Fitting a minibinder to a DUF86 domain-containing protein

The site on this DUF86 domain-containing protein from Bacteroidota poses a mixed chemical problem. Its helices expose aromatic and aliphatic side chains among charged ones, so a binder must cover greasy surface while leaving nearby charges a partner or access to water. The binder here has 92 residues in three helices. All structures and outcomes are inferred from computer predictions, and none is measured.

Target: MPSVRRLKKDIDCLVFEVISDCFSFGKLHPDEKAEEVTEIISDAVILRNDLISRVNNPAKGDDPAIKKTHFRNVTRDLYIGVDRLFSRLSNLAPKR

Starting binder: NDDPNLTPEEKAVDAQVEVAWQMRAQAVALLKQLSAKQITPELLDKIHTAFTKLLDAVMNPSTLHKADELQKEVQALIDELKKMVEEKKAAQ

Folding the sequences together gives this model.
Amino acid sequence: MPSVRRLKKDIDCLVFEVISDCFSFGKLHPDEKAEEVTEIISDAVILRNDLISRVNNPAKGDDPAIKKTHFRNVTRDLYIGVDRLFSRLSNLAPKR
Amino acid sequence: NDDPNLTPEEKAVDAQVEVAWQMRAQAVALLKQLSAKQITPELLDKIHTAFTKLLDAVMNPSTLHKADELQKEVQALIDELKKMVEEKKAAQ
């Protein structure tokens, strides 16, 4: 099981990648979908803060097996959340 | 985080990373209040560059001493965003 500090770094790095792609989209498509892009950035920050809060506040009084499941769920939700954010951004791109 | 093996330096890094993300959340909340025409590529580049520099600096103990200067730059951007929001309100 990865350390808590490594999991926090993974959360921050993946969410930062989404945010970086959002800013790149905004630069390539000025005035286009700016409100939608900003909403994706906002949702990325919300996802990051939610996942960090859950890492910092595992279920109290739990045995090690329940703690392991908690951190696995955080990891699963990270990848699902990031994938959904990337998909939302991709769907804003003009079709060719 | 209650990891008993964190050094004082690692704790300081973690605290400053949280401050940087809190400032980012504030900036994004202000961005959401701007009109689409106010959200220019130049503004987006300025914001992203400033937060990237701050986050890179606070993630390592060896560069943590740069945090105060970079936080002032980020705070200046937040103040600029606040002024842009007030200008939009005055124009309405």
């Amino acid at each position: 099981m990865p350390s808590v500090r490594r999991l926090k770094k993974d959360i921050d790095c993946l969410v930062f990648e989404v945010i970086s792609d959002c800013f790149s989209f905004g630069k390539l498509h000025p005035d286009e979908k700016a409100e939608e892009v900003t909403e994706i950035i906002s949702d990325a920050v919300i996802l990051r803060n939610d996942l960090i809060s859950r890492v910092n506040n595992p279920a109290k009084g739990d045995d090690p097996a329940i703690k392991k499941t908690h951190f696995r769920n955080v990891t699963r939700d990270l990848y699902i959340g990031v994938d959904r954010l990337f998909s939302r951004l991709s769907n804003l791109a003009p079709k060719r | 985080n209650d990891d008993p093996n964190l050094t004082p330096e690692e704790k300081a890094v973690d605290a400053q990373v949280e401050v940087a993300w809190q400032m980012r959340a504030q900036a994004v909340a202000l961005l959401k209040q701007l009109s689409a025409k106010q959200i220019t590529p130049e503004l987006l580049d300025k914001i992203h560059t400033a937060f990237t520099k701050l986050l890179d600096a606070v993630m390592n103990p060896s560069t943590l001493h740069k945090a105060d200067e970079l936080q002032k730059e980020v705070q200046a951007l937040i103040d600029e965003l606040k002024k842009m929001v007030e200008e939009k309100k005055a124009a309405q």

Substitutions are always in the binder, and each trial is made from and compared with the best design so far.

Trial 1. Loop residue A36 grazes target D31 and A34, and P41 in helix 2 rests on target K27 and P30. How is binding affected by A36V with P41W?

Prediction: Very negatively. No reliable pose emerges. Tryptophan may be too bulky for the proline's place, but the two substitutions cannot be separated.

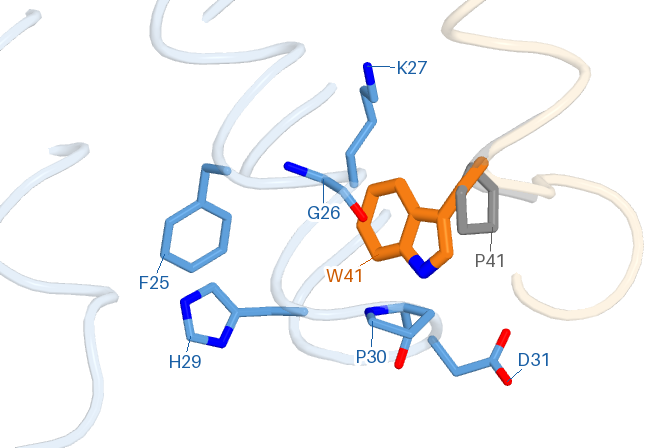
P41W laid onto the earlier pose near target K27 and P30, with the old side chain gray, the new one orange and target residues blue. In every panel, a dashed line is a polar contact in that particular model; the text counts only contacts that most of the models share.

Trial 2. V28 in helix 1 sits against target I41 and S42. In helix 2, L44 meets target F23 and G26, L55 meets target F16, and L54 has no steady partner. Do V28I, L44Y, L54W and L55I hurt or help binding?

Prediction: They help, and all four are carried forward. Y44 keeps the leucine's contacts, adds target V37, and hydrogen bonds to target T38 and the backbone of A34. I28 keeps the same partners, W54 has none, and binder positions 52 and 55 lose their hold on target F16. The tyrosine's reach and hydroxyl are a plausible but unproven source of the gain.

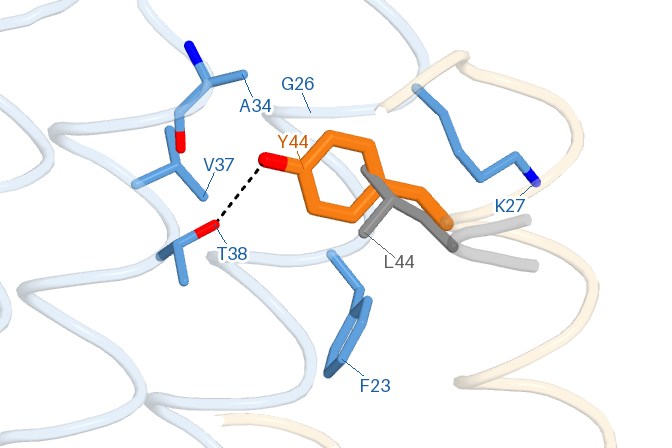
L44Y among target F23, G26, A34, V37 and T38.

Trial 3. D14 forms a salt bridge with target R5 and I39 lies on target A34, while A25 and K37 skim target V45 and D31, respectively. Does the D14Y, A25V, K37E, I39N variant gain or lose affinity?

Prediction: It loses a great deal, with no dependable placement. Removing an acid from the arginine and adding one near an aspartate may both cost.

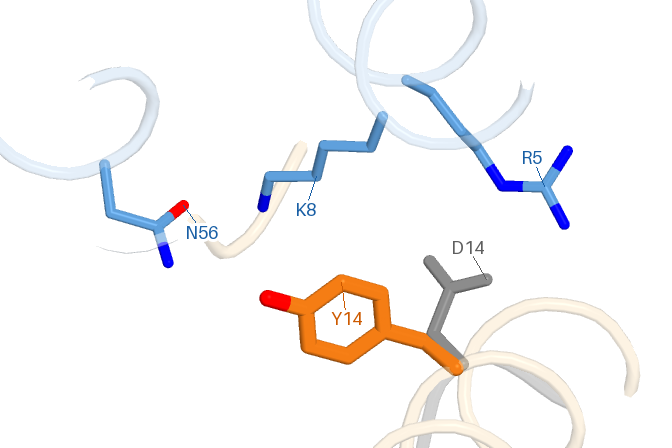
D14Y laid onto the earlier pose near target R5.

Trial 4. K32 in helix 1 leans on target T38 and pairs with target E39, while A91 in helix 3 has no regular contact. How do K32P and A91K alter recognition?

Prediction: Recognition worsens greatly. P32 still touches target T38 but has no salt bridge. Binder W21 gains a hydrogen bond to target D12, yet Y44 loses its bond to target A34 and H48 leaves target F16. Proline lacks a backbone NH and may distort the helix.

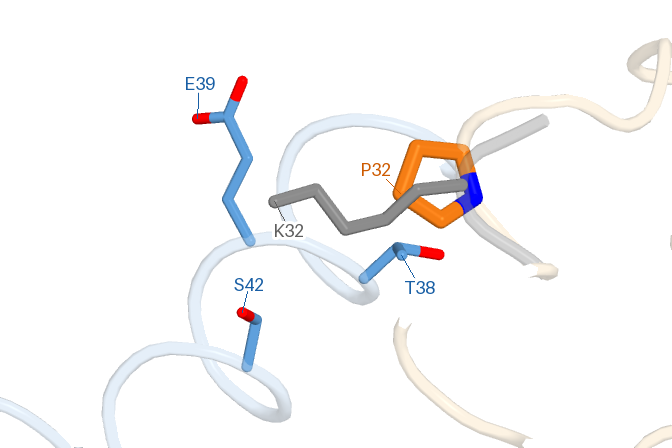
K32P beside target T38, E39 and S42.

Trial 5. K32 meets target T38 and E39, and Q71 in helix 3 has no steady partner. Does the K32P, Q71I version have improved binding?

Prediction: No, binding declines steeply, and the pose is uncertain. The proline shared with trial 4 is the natural suspect.

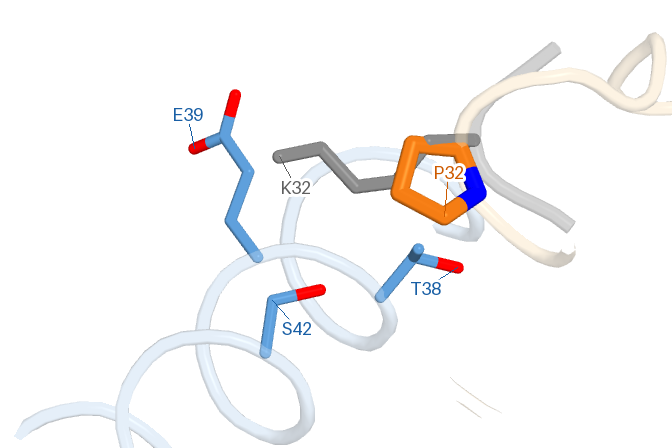
K32P with target T38, E39 and S42.

Trial 6. V17 brushes target D12 and R48, D45 pairs with target K27, I47 lies on target F23, and T52 grazes target F16. Are V17F, D45E, I47V and T52I harmful or helpful to the complex?

Prediction: Very harmful. No trustworthy complex appears. A phenyl ring may fit poorly beside two charged residues, though any of the four could contribute.

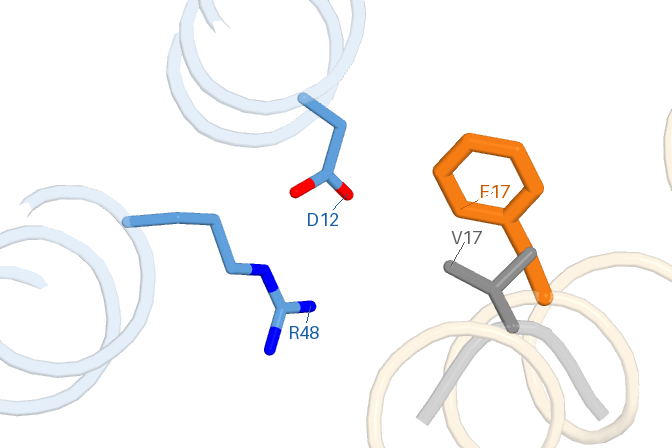
V17F near target D12 and R48.

Trial 7. E18 pairs with target R48, A25 skims target V45, and A36 skims target D31, A34 and E35. Y44 packs and hydrogen bonds between target F23 and T38. How is binding affected by E18Q, A25S, A36R and Y44W?

Prediction: Very negatively. R36 gains a salt bridge to target E35, K32 bonds to target S42, and W44 adds target K27 and I41, while S25 changes little. However, the tyrosine's hydrogen bonds and the bridge to target R48 vanish. Those losses may outweigh the added contacts.

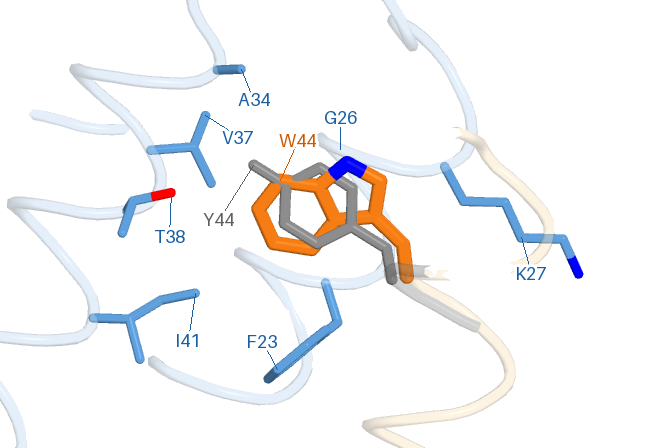
Y44W among target F23, K27, V37, T38 and I41.

Trial 8. E10 rests on target R5, L31 grazes target T38, D45 pairs with target K27, and M59 has no lasting contact. Do E10Y, L31N, D45E and M59Q hurt or help binding?

Prediction: They hurt badly. With no credible pose, the cause is unclear, although losing an acid near target R5 is one candidate.

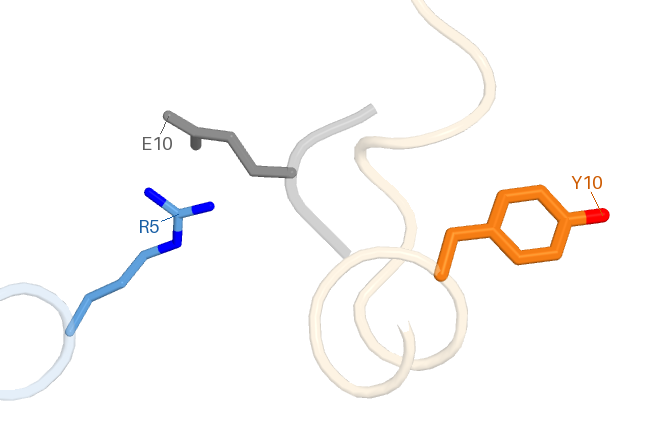
E10Y laid onto the earlier pose beside target R5.

Trial 9. K32 meets target T38 and E39, while H65 in helix 3 has no regular partner. Does the K32P, H65E variant gain or lose affinity?

Prediction: It loses heavily. P32 keeps only target T38. Helix 1 picks up contacts with target R5, D12 and V45, but binder I39 and Y44 let go of target A34. Three large losses with different companions implicate the proline.

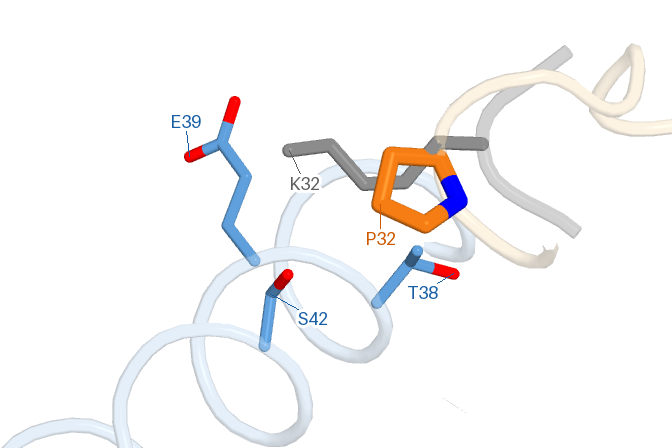
K32P near target T38, E39 and S42.

Trial 10. E10 and D14 engage target R5, E18 pairs with target R48, and H48 lies against target F16, S20 and F23. How do E10V, D14N, E18A and H48Q alter recognition?

Prediction: Recognition worsens sharply, leaving no reliable pose. Stripping three acids from opposite two arginines probably matters, and so may losing the histidine ring.

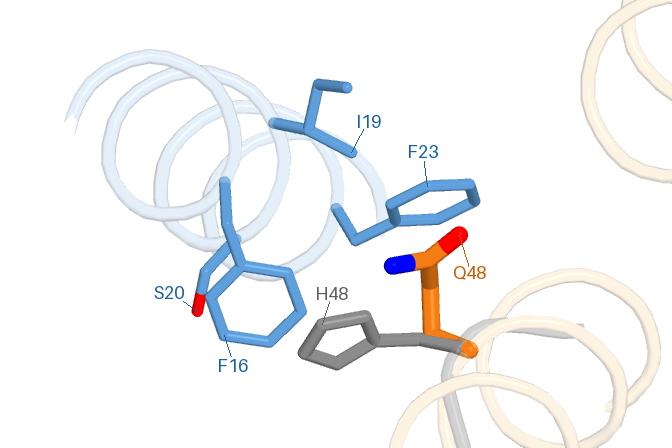
H48Q laid onto the earlier pose by target F16, S20 and F23.

Trial 11. E10 touches target R5, L31 skims target T38, P41 meets target K27 and P30, and Y44 covers target F23, G26 and V37. Does the E10K, L31Y, P41Y, Y44S version have improved binding?

Prediction: No, binding falls greatly, and placement is unresolved. Serine presumably cannot fill the tyrosine's space, and lysine could repel target R5.

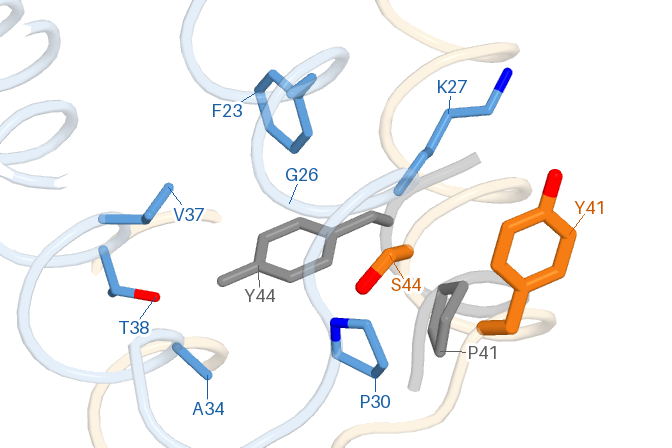
Y44S and P41Y laid onto the earlier pose near target F23, K27, P30 and V37.

Trial 12. Loop residue L6 and D14 both meet target R5, I28 sits on target I41 and S42, and Y44 covers target F23, G26 and V37. Are L6Y, D14E, I28G and Y44R harmful or helpful?

Prediction: Very harmful, with no convincing pose. Glycine gives up packing and arginine brings charge to a greasy patch, either of which could explain it.

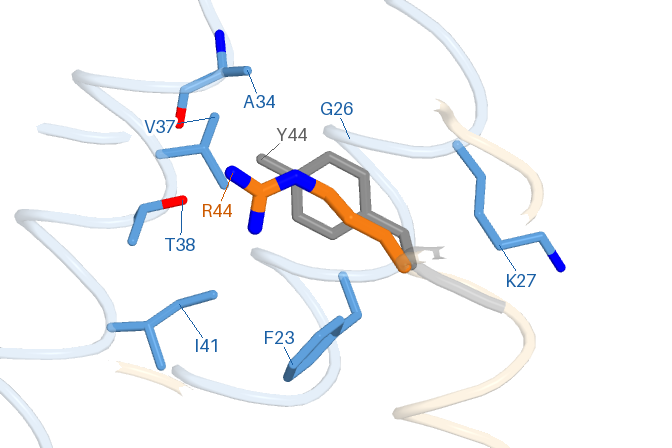
Y44R among target F23, G26, K27 and V37.

Trial 13. R24 in helix 1 lies on target F16, and A36 skims target D31, A34 and E35. How is binding affected by R24L with A36S?

Prediction: Positively, and both are carried forward. L24 packs against target V45, while S36 only brushes target D31. Binder W21 and F51 now meet target F16 as H48 leaves it, and W21 hydrogen bonds to target D12. Removing a charge from nonpolar surroundings may let the rings settle together, although the serine's share is unknown.

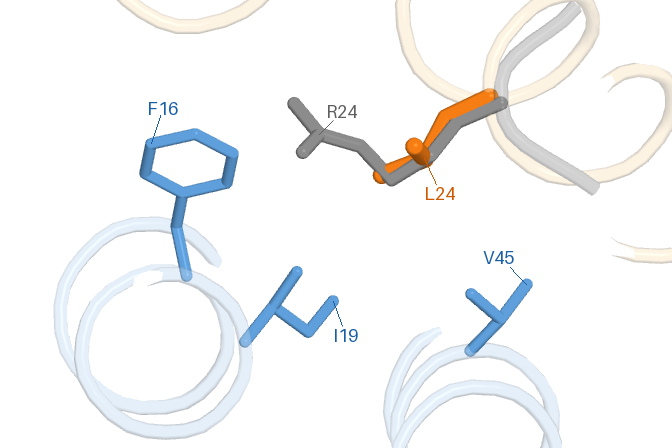
R24L among target F16, I19 and V45.

Trial 14. E10 now forms a salt bridge with target R5, as E18 does with target R48. A25 grazes target V45, and F51 rests on target F16. Do E10K, E18L, A25T and F51I hurt or help binding?

Prediction: They hurt. T25 packs on target V45 and I51 keeps target F16, but K10 puts positive charge beside target R5, L18 loses its partner, and W21 loses its hydrogen bond. Poorer charge matching is the likely reason.

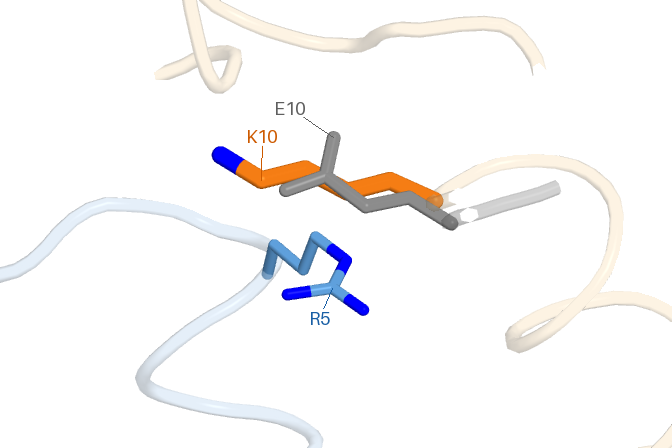
E10K beside target R5.

Trial 15. E10 and E18 pair with target R5 and R48, L24 meets target V45, and F51 meets target F16. Does the E10V, E18Q, L24F, F51L variant gain or lose affinity?

Prediction: It loses affinity. F24 spreads over target I19, F23, I41 and V45, and L51 retains target F16. Both salt bridges disappear, however, as does the one from binder D14 to target R5. The wider packing apparently cannot compensate.

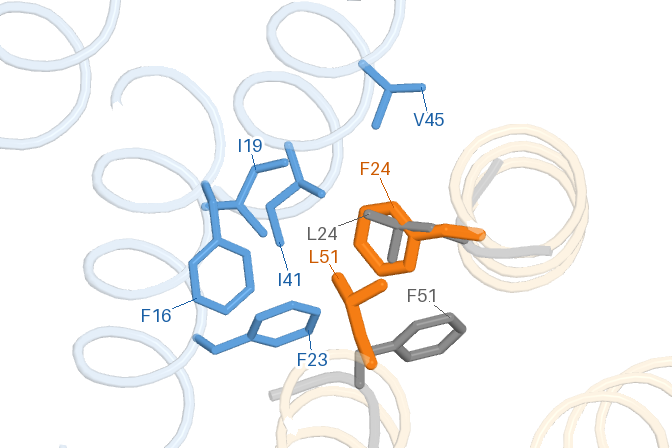
L24F and F51L among target F16, I19, F23, I41 and V45.

Trial 16. Neither Q16 in helix 1 nor L64 in helix 3 steadily touches the target. How do Q16M and L64P alter recognition?

Prediction: Recognition is essentially unchanged, and neither is kept. Binder L24 slips from target V45, but both new residues stay off the interface, which may be why even proline is tolerated.

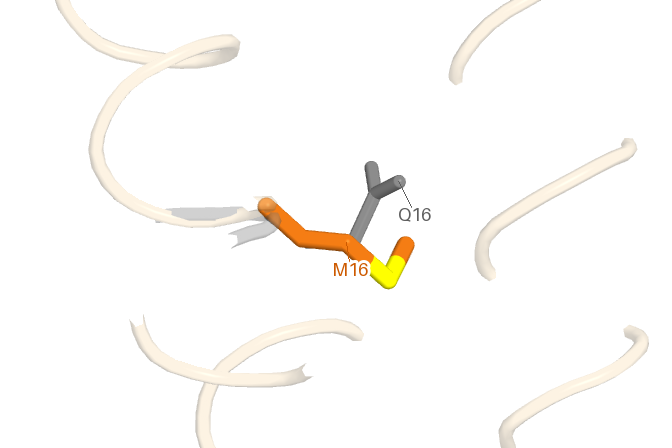
Q16M, with no target residue close enough to draw.

Trial 17. P4 in a loop and L77 in helix 3 have no regular target partners. Does the P4E, L77V version have improved binding?

Prediction: No, binding is on a par, and neither is kept. They make no new contacts, and L24 again leaves target V45 at little apparent cost.

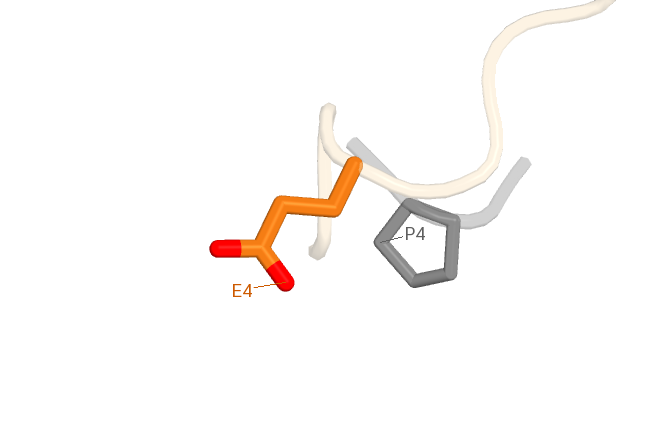
P4E, with no target residue near enough to show.

Trial 18. Y44 now packs on target F23, G26 and V37 without its earlier hydrogen bonds. H48 rests on target S20 and F23 and hydrogen bonds to S20 and K27. Are Y44D and H48M harmful or helpful?

Prediction: Very harmful. Each keeps only target F23. Binder L31 also leaves target T38, and P41 and D45 stop packing on target K27. Aspartate seems ill suited to the nonpolar patch, and methionine cannot replace histidine's hydrogen bonds.

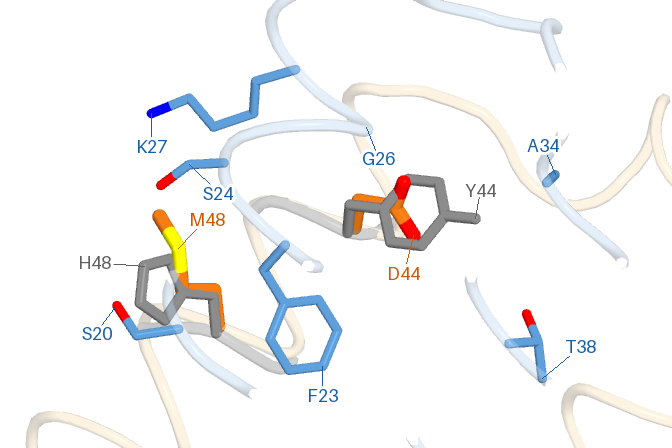
H48M and Y44D near target S20, F23, G26 and K27.

Trial 19. K32 touches target T38 and pairs with target E39, while D45 pairs with target K27. How is binding affected by K32Q with D45E?

Prediction: It isn't, really, and neither is kept. E45 preserves its salt bridge, Q32 keeps only target T38, and Y44 loses target V37. The bridge to target E39 thus looks dispensable, suggesting that K32P suffers mainly from its effect on the backbone.

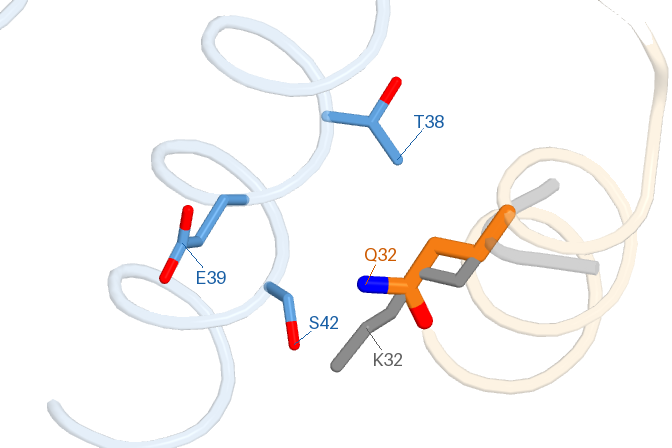
K32Q beside target T38, E39 and S42.

The best design overall comes from trial 13 and carries R24L, V28I, A36S, L44Y, L54W and L55I. It is predicted to bind far better than the start, with a confidently modelled interface.

Final binder: NDDPNLTPEEKAVDAQVEVAWQMLAQAIALLKQLSSKQITPELYDKIHTAFTKWIDAVMNPSTLHKADELQKEVQALIDELKKMVEEKKAAQ

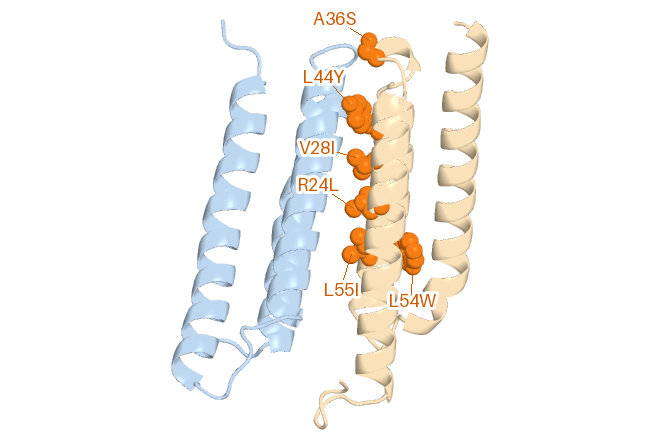
The final complex, with the target pale blue, the binder pale orange and side chains that differ from the start as orange spheres.

The predictions favor a nonpolar center flanked by matched charges, though grouped substitutions leave individual contributions uncertain. On binder helix 1, acids at 10, 14 and 18 face target R5 and R48. W21, never varied, spans target V15, F16, I19 and V45 and bonds to D12, while aliphatic residues at 24 and 28 cover target V45 and I41.

On binder helix 2, the models favor tyrosine at 44 against target F23, G26 and V37, a hydrogen-bonding histidine at 48 by target S20, and either acid at 45 for target K27. Binder I47 adds packing on target F23, and F51, T52 and I55 gather around target F16. The predictions disfavor proline at 32, bulky rings at 41, small or charged residues at 44, and trading the acids on helix 1 for neutral or positive side chains.